Target, the DUF370 domain-containing protein from Veillonella: MYLDVGFGYKLAVNEIYALLPINILSVKNLALEKRKQGKMIRATKGRKGRSLLLLKNGMVCVSAYTTDEIVNNIHELNIVNRNGGKLDDE
Starting design, an 89-residue minibinder: MEEVKIKLEDPEDEEIIEKLKEELERLFEEILEKVSEEDRAGIKRMRRPMRMIVKILREADKENRKDLLQMLLGWREIIKQLLEEVENQ

In silico complex, binder last:
């Protein structure tokens, strides 16, 4: 399953370790640390980041979608897969 | 303190899913009691997405349940790390 995280960026759901709101100090600090290390994907295109997706490979992705929006997108992917895998209505 | 032991090879066991949800809710209550005022709102916003992932997990085909279960386990580890940070400050 590949999740839309904004602006054409897609992540495999099985690579997502955790989904966090960006408005937690520890999460903001994590984002700053990962950015300094070159381990951050920015899926914001200049908009305000609202969520951070922590990836199993140690990278992070900052999305302009809220955590609720990301989870709703996961829900939509799951509905399509459950209905016989009709994912490709591009 | 009793921790739910979950093996990913049993993703369809509803008892395991419910026990993991209960553990996560307990961990959220604990962190919310200890976290600073500044972080409390952000921590509260994690609960609804977690509850929605549990609902999606129960609806998912067996093939997709492992991915969603792994995400819940990742959340559990993150909340445990946040608790350690708060308690060790």
Everything said here about structure and binding is computed; none of it was measured in an experiment.

## Trial 1: G42L/E59Y

What happens when two helix 2 positions, G42 and E59, take the larger side chains of G42L/E59Y? The pair is predicted to weaken binding, so the starting design remains the best design so far. Before the edit, the binder's G42 lies lightly against the target's P21, N23 and I24, while E59 hydrogen-bonds to the target's H75 and, through its backbone, to R82. The edited complex has no confidently modelled pose, so its new contacts can't be read. Added bulk at G42 may be part of the problem, but the edits are not separated.

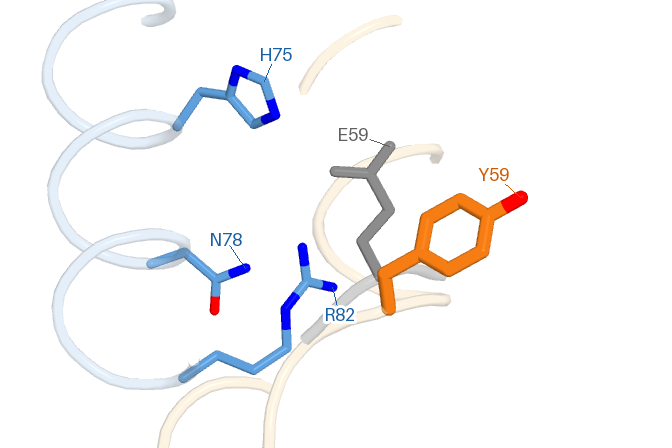
E59Y, with the old side chain in gray, the new one in orange and the target's H75, N78 and R82 in blue. The close-ups each come from a single predicted structure, whose polar contacts are dashed; the text counts only contacts that most of the models share.

## Trial 2: G42V/E59D

Does a smaller step at the same positions, G42V/E59D, fare differently? It too is expected to hurt, and the best design so far stays put. E59D keeps the negative charge near the target's H75 and R82, on a shorter side chain. G42V still puts a side chain where glycine has none, beside the target's P21, N23 and I24. Again the model settles on no reliable pose. Bulk at G42 is common to both trials and may be what hurts, though E59 changes each time as well.

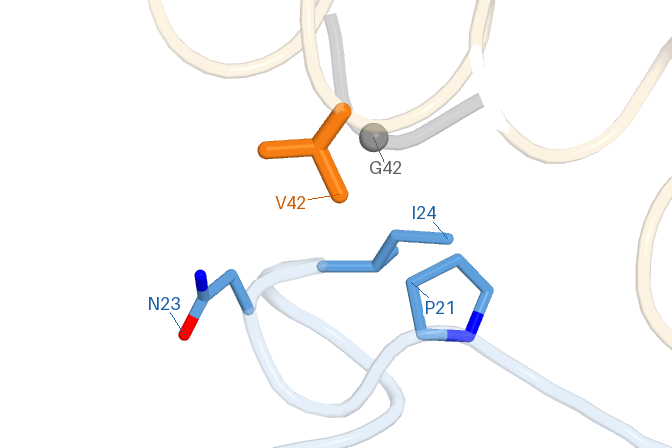
G42V beside the target's P21, N23 and I24.

## Trial 3: R45I/M46I/A60V

Can greasy, branched side chains do better in R45I/M46I/A60V? This combination underperforms the best design so far in silico and is not kept. On helix 2, R45 only brushes the target's P21, N23 and T67, but M46 packs against L20, P21 and I24. A60, in the loop after that helix, lies near the target's N78. No trustworthy pose emerges for the edited version. Isoleucine is stiffer than methionine and may fill the M46 site less well, but no single edit can be blamed.

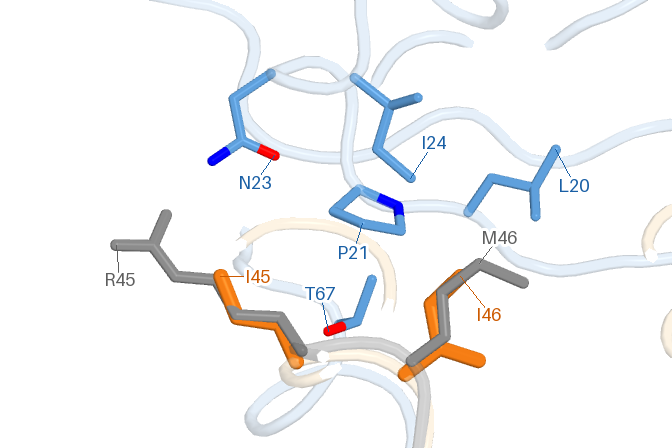
R45I and M46I, with the target's L20, P21, N23, I24 and T67.

## Trial 4: R45Q/M52R

What if helix 2 takes a polar side chain at one position and a charged one at another, as in R45Q/M52R? The pair is predicted to bind better than the starting design and becomes the best design so far. M52 had packed on the target's V71. R52 keeps that contact and adds a salt bridge to D68, a hydrogen bond to D68's backbone and another to N72. Q45 now packs on P21 and hydrogen-bonds to N23. Elsewhere, I56 loses I74 and I78 loses L54. The attraction between R52 and the oppositely charged D68 is a likely contributor, though R45Q came with it.

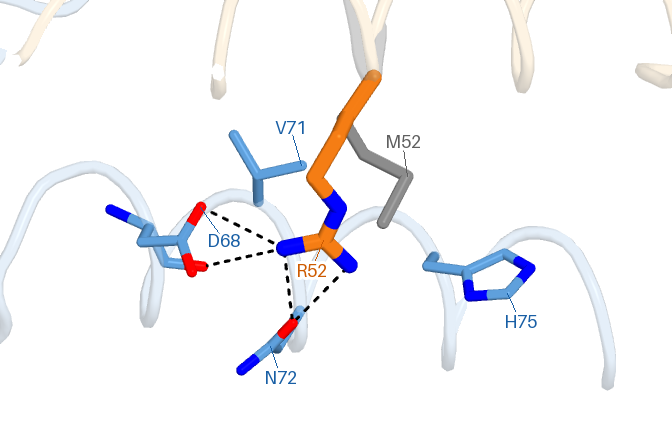
M52R, with the target's D68, V71, N72 and H75.

## Trial 5: I53M/W75Q

How does the design respond when I53 on helix 2 and W75 on helix 3 change together, as I53M/W75Q? It shows a large predicted gain, and the edited version becomes the best design so far. M53 keeps its packing on the target's V71 but gives up I74. Q75 keeps W75's packing on L19 and its hydrogen bond to L19's backbone, and adds packing on A18. The binder's I78 also gains packing on Y17. Glutamine is much smaller than tryptophan, which may let it sit more easily against A18 and L19. The share owed to I53M is unknown.

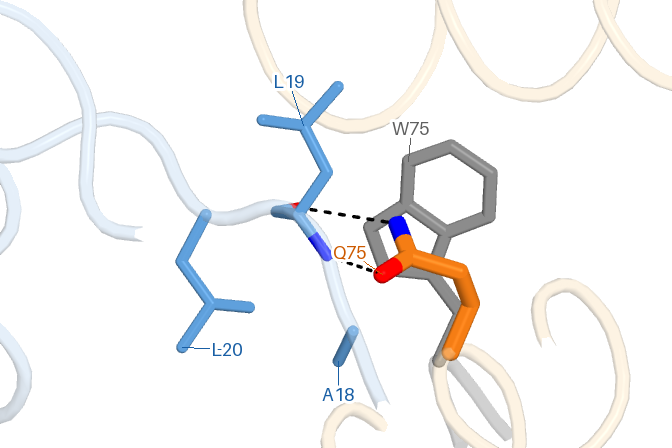
W75Q, with the target's A18, L19 and L20.

## Trial 6: E38N/D39I

Does the start of the helix 2 interface need its acidic residues, or will E38N/D39I serve? The edit is predicted to bind worse, so it is dropped. E38 had little contact, only a light touch on the target's N23. D39 had more: packing on I24 and a hydrogen bond to the backbone of L25. Neither N38 nor I39 holds a steady contact. M46 gains I24, while I43 loses I24 and P49 loses D68. Isoleucine's side chain cannot hydrogen-bond, which probably accounts for part of the loss.

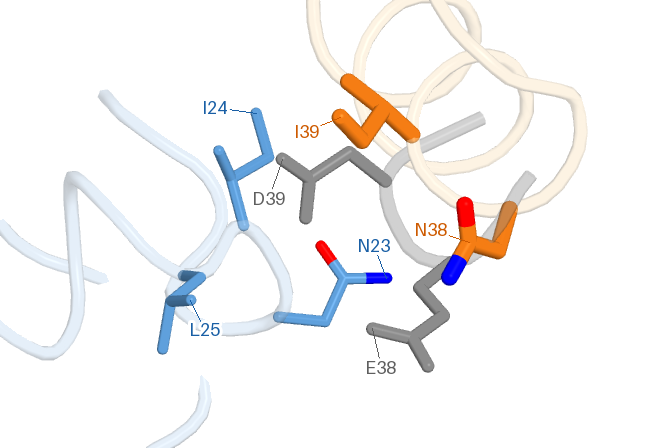
E38N and D39I, with the target's N23, I24 and L25.

## Trial 7: M46R/P49V

Could a positive charge at M46 work alongside a valine at P49, both on helix 2, in M46R/P49V? A large predicted loss follows, and the best design so far is unchanged. M46 had packed on the target's L20 and P21, and P49 on T67, D68 and V71. The edited complex gives no dependable pose to compare. A charged arginine is a poor match for the nonpolar surface around L20 and P21, so M46R is a reasonable suspect, but this trial alone cannot clear P49V.

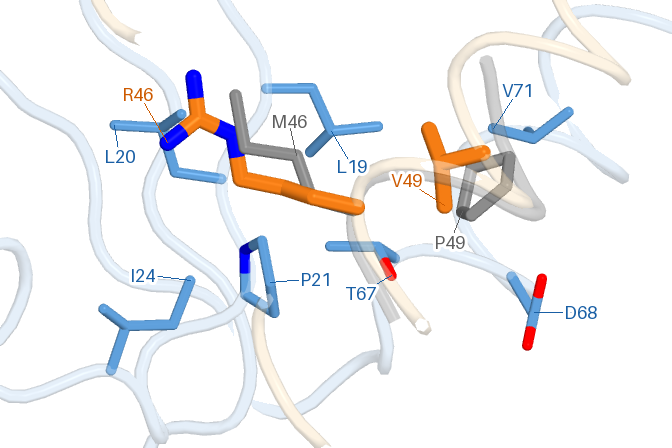
M46R and P49V, with the target's L19, L20, P21, I24, T67, D68 and V71.

## Trial 8: Q45S/N64E

Is Q45 on helix 2 needed, and can N64 on helix 3 carry a charge, as Q45S/N64E asks? The prediction hardly moves, and the edit is not carried forward. S45 only grazes the target's P21, N23 and T67, where Q45 had packed on P21 and hydrogen-bonded to N23 and, through its backbone, to T67. E64 packs on M1, N78 and N81, replacing N64's packing on M1 and hydrogen bond to N78. M46 also loses L20, R52 its bond to D68's backbone, and E85 its bond to S26. Serine's shorter reach may explain the thinner contacts at Q45; the contacts do not explain why the overall prediction holds level.

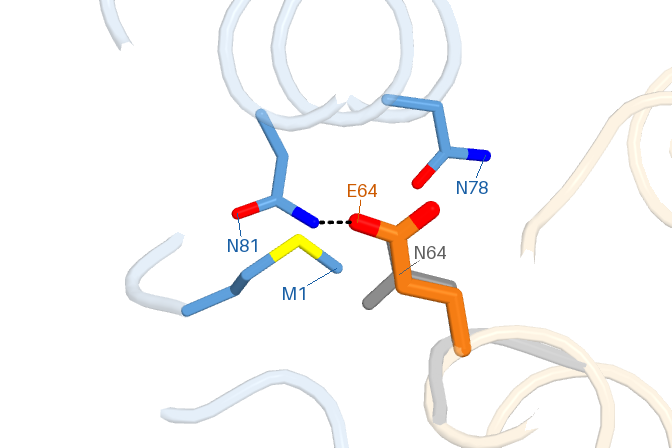
N64E, with the target's M1, N78 and N81.

## Trial 9: Q45S/I56L

With Q45S again, what does reshaping a greasy helix 2 side chain through I56L add? In silico, Q45S/I56L neither outperforms nor underperforms the best design so far, which stays as it was. S45 loses the same contacts as before. I56 had packed on the target's H75 and N78, and L56 keeps only H75. I78 gains A18 while M46 loses L20. Leucine and isoleucine are equally greasy and the same size, which may be why the swap is tolerated.

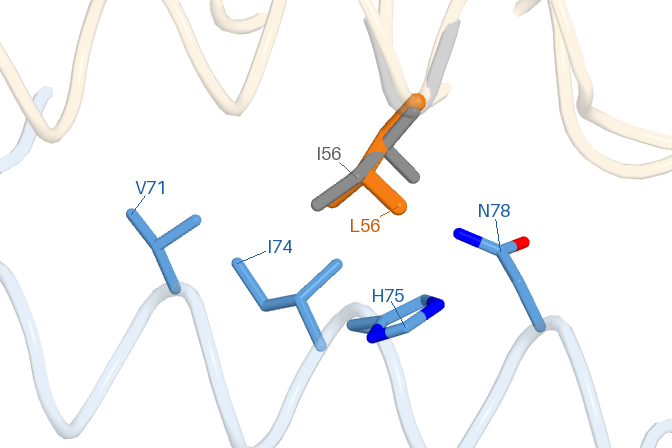
I56L, with the target's V71, I74, H75 and N78.

## Trial 10: D61E/G74F/E85P

What do a longer acid in the loop, an aromatic ring on helix 3 and a proline near that helix's end do together, as D61E/G74F/E85P? They are predicted to weaken binding by a wide margin, and the best design so far stands. E61 packs on the target's R82, which D61 had only touched, and F74 packs on Y17. P85, however, loses E85's hydrogen bond to S26. M53 gains I74, and I78 gains A18 and L54, while Q45 loses P21 and T67 and M71 loses I74. Proline tends to disrupt helices, so E85P may do damage beyond its lost contact, but the three edits are not separated.

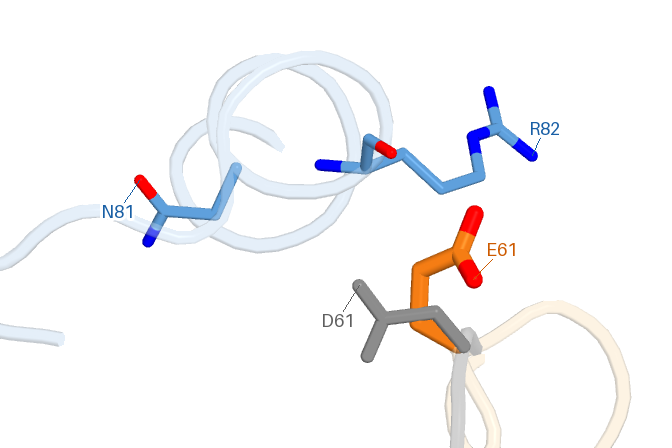
D61E, with the target's N81 and R82.

## Trial 11: Q45G/E59K

Can Q45 lose its side chain entirely while E59 reverses its charge, in Q45G/E59K? The predicted binding is about level, so the edit is not adopted. G45 only brushes the target's T67. E59 had lightly touched H75, N78 and R82, and K59 makes a backbone hydrogen bond to R82. M46 trades L20 for I24. Lysine and R82 are both positive, but a backbone bond does not rely on side-chain charge, which may help the position tolerate the swap.

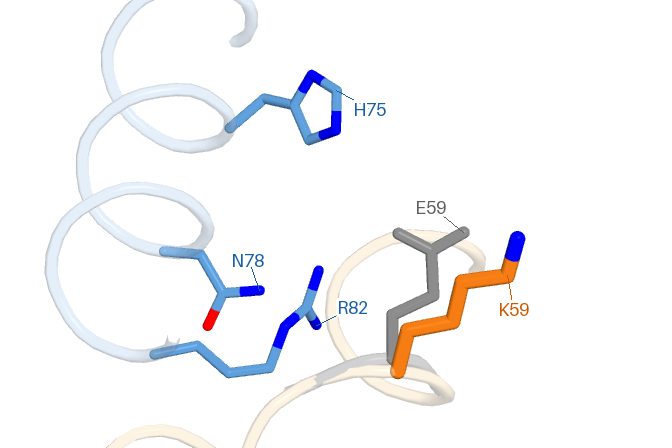
E59K, with the target's H75, N78 and R82.

## Trial 12: D67N/Q75W

Would tryptophan be welcome back at position 75 on helix 3, with D67 on the same helix made neutral, as D67N/Q75W? The pair is expected to hurt and is set aside. W75 keeps the packing on the target's L19 and the hydrogen bond to its backbone, but loses A18. N67 adds V13 to D67's packing on N14, and M53 exchanges V71 for I74. Tryptophan's bulk is a plausible cause, in line with the gain when W75Q removed it, though D67N is also present.

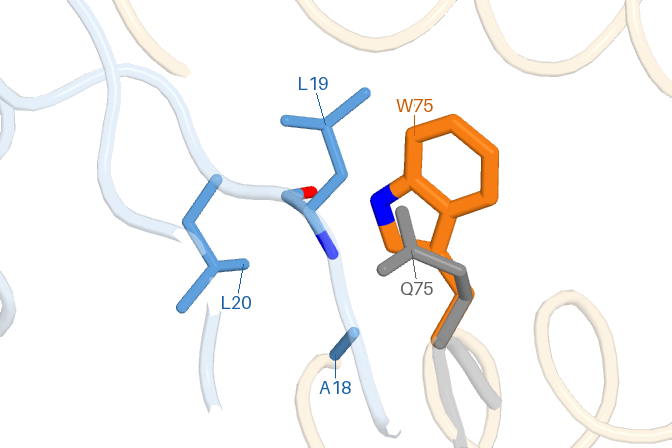
Q75W, with the target's A18, L19 and L20.

## Trial 13: M1L/D39F

If isoleucine does not suit D39, might an aromatic ring, in M1L/D39F? This version is predicted to bind worse than the best design so far, which is retained. The binder's M1, in a loop, has no steady contact before or after. F39 only skims the target's L25, losing D39's packing on I24 and its hydrogen bond to L25's backbone. I43 also loses I24, and P49 loses D68. Like isoleucine, phenylalanine has no side-chain group to replace that hydrogen bond, the likeliest reason for the loss.

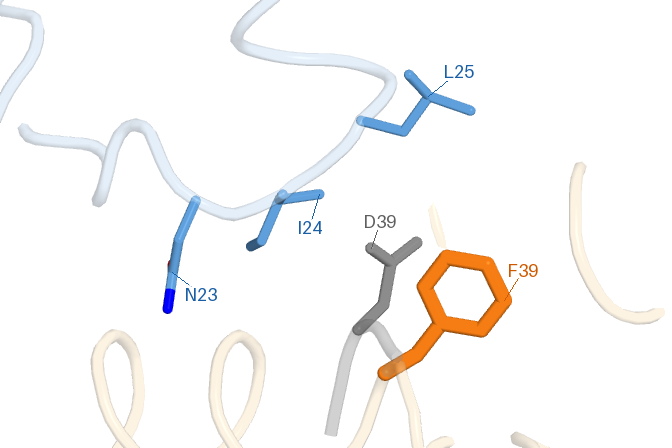
D39F, with the target's N23, I24 and L25.

## Trial 14: M71I/Q75I

How does helix 3 fare with isoleucine at two positions, M71I/Q75I? It is predicted to strengthen binding, and the result is the new best design so far. I71 keeps M71's packing on the target's I16 but drops I74. I75 packs on A18, without Q75's contacts to L19. M53 picks up I74, while Q45 loses P21 and T67 and Q70 loses its hydrogen bond to K56. More contacts vanish than appear, so they do not explain the gain.

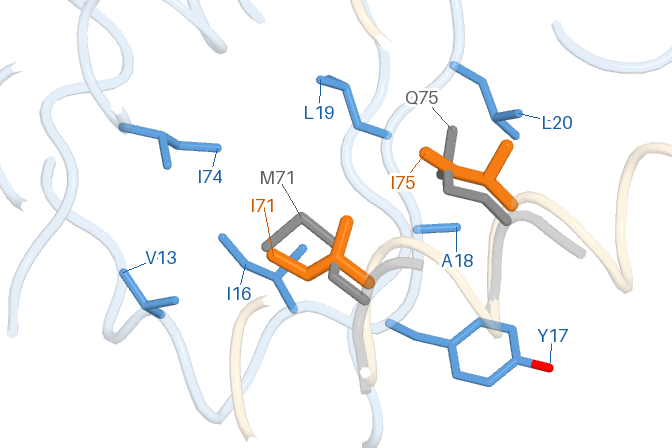
M71I and Q75I, with the target's V13, I16, Y17, A18, L19, L20 and I74.

## Trial 15: P49V/E59S/L68F

What comes of P49V, tried earlier beside M46R, when it joins a small polar residue on helix 2 and an aromatic one on helix 3, as P49V/E59S/L68F? The combination outperforms the best design so far in silico and takes its place. V49 packs on the target's L19, T67 and V71. S59 hydrogen-bonds to N78 and, through its backbone, to R82. F68 packs on M1, V13, I74 and N78, where L68 had made only light contact with V13 and I74. Q45 gains P21 and D61 gains R82, while M53 loses V71. Phenylalanine's larger nonpolar surface probably helps, but credit is shared among the edits.

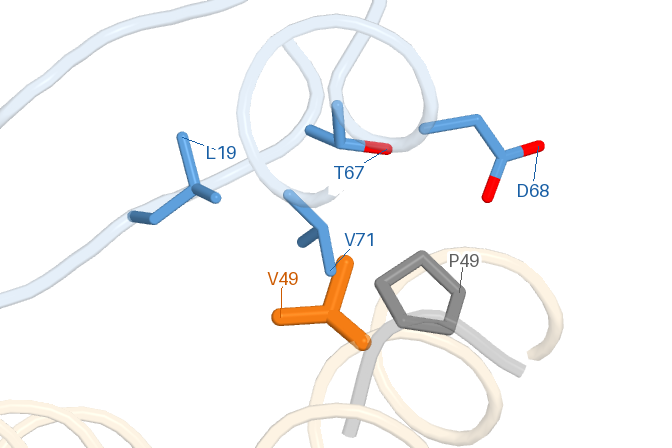
P49V, with the target's L19, T67, D68 and V71.

## Trial 16: E2L/I43Y/G74W

Is there room for larger aromatics at I43 on helix 2 and G74 on helix 3, with the loop residue E2 made greasy, in E2L/I43Y/G74W? The answer is a large predicted loss, and the edit is not kept. Y43 still packs on the target's I24, and W74 gains Y17. L2 loses E2's faint touch on E90. Nearby, F68 loses V13, Q70 loses K56 and I71 loses I16. Tryptophan's bulk at a glycine position may push these neighbors out of place, although I43Y could also contribute.

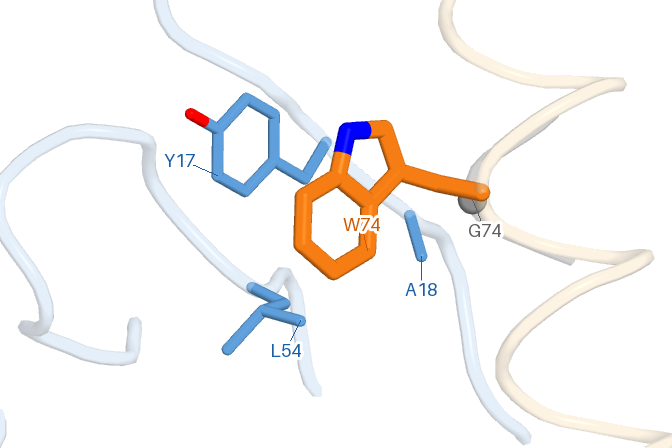
G74W, with the target's Y17, A18 and L54.

## Trial 17: D61L/D67M/I75Q

Do greasier residues at D61 in the loop and D67 on helix 3, plus a return to glutamine at position 75, improve matters as D61L/D67M/I75Q? The prediction is essentially unchanged, so the best design so far remains. L61 keeps D61's packing on the target's R82. M67 reaches M1 and V13 as well as N14, and Q75 regains firm contact with A18 and L19. Q70 swaps packing on K56 for a hydrogen bond, while I43 loses I24 and V49 loses L19. Those losses may offset the new contacts.

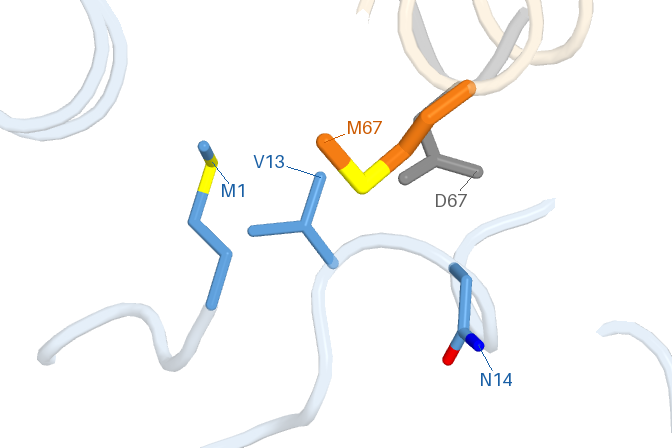
D67M, with the target's M1, V13 and N14.

## Trial 18: K7R/D67S

What does a small polar residue do at D67 when the loop residue K7 also changes, in K7R/D67S? No clear shift in predicted binding results, and the edit is not carried forward. K7 and R7 both lack steady contact with the target and carry the same charge. S67 packs on the target's V13 instead of N14, and R48 adds packing on D68. One modest contact replacing another may be why little changes.

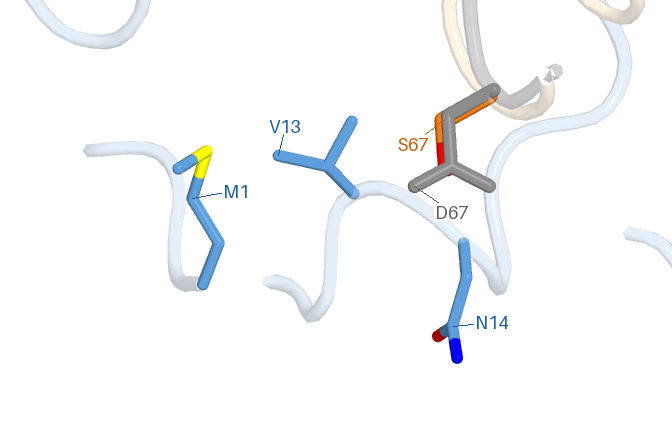
D67S, with the target's M1, V13 and N14.

The overall best is the design from trial 15, with a large predicted gain over the start: MEEVKIKLEDPEDEEIIEKLKEELERLFEEILEKVSEEDRAGIKQMRRVMRRMVKILRSADKENRKDFLQILLGIREIIKQLLEEVENQ

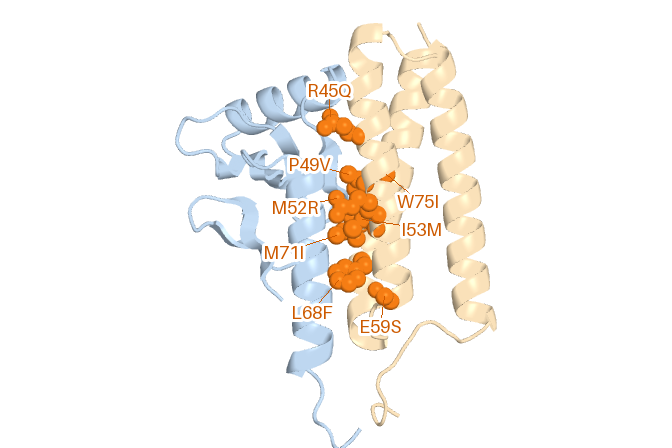
The whole final complex, target in pale blue and binder in pale orange, with the side chains that differ from the start as orange spheres.

## What does this target want from a binder?

The predictions favor a helix 2 that mixes greasy and charged residues. M46 suits the target's L20, P21 and I24, and both designs that replace it are predicted to do worse, though always with other edits. D39 appears to need its hydrogen-bonding side chain for L25, since isoleucine and phenylalanine both accompany losses. Near D68, positive charge looks useful: R48 and R52 both form salt bridges there in the final model. V49 adds nonpolar packing on L19 and V71.

On helix 3, the predictions favor F68 against M1, V13 and I74, and I71 against I16. Position 75 accepts glutamine or isoleucine beside A18 and L19, while tryptophan looks too large.

Some positions seem forgiving. Serine or glycine can replace Q45 with little predicted change, and D67 tolerates methionine or serine. Position 59 accepts lysine or serine in some combinations.

The clearest things to avoid are bulk at G42 and G74, charge at M46 and proline at E85. Each warning comes from combined edits, so each is a strong suspicion rather than an isolated effect. Counting contacts is not enough either: some designs gain contacts without any predicted benefit, and one improves while losing them.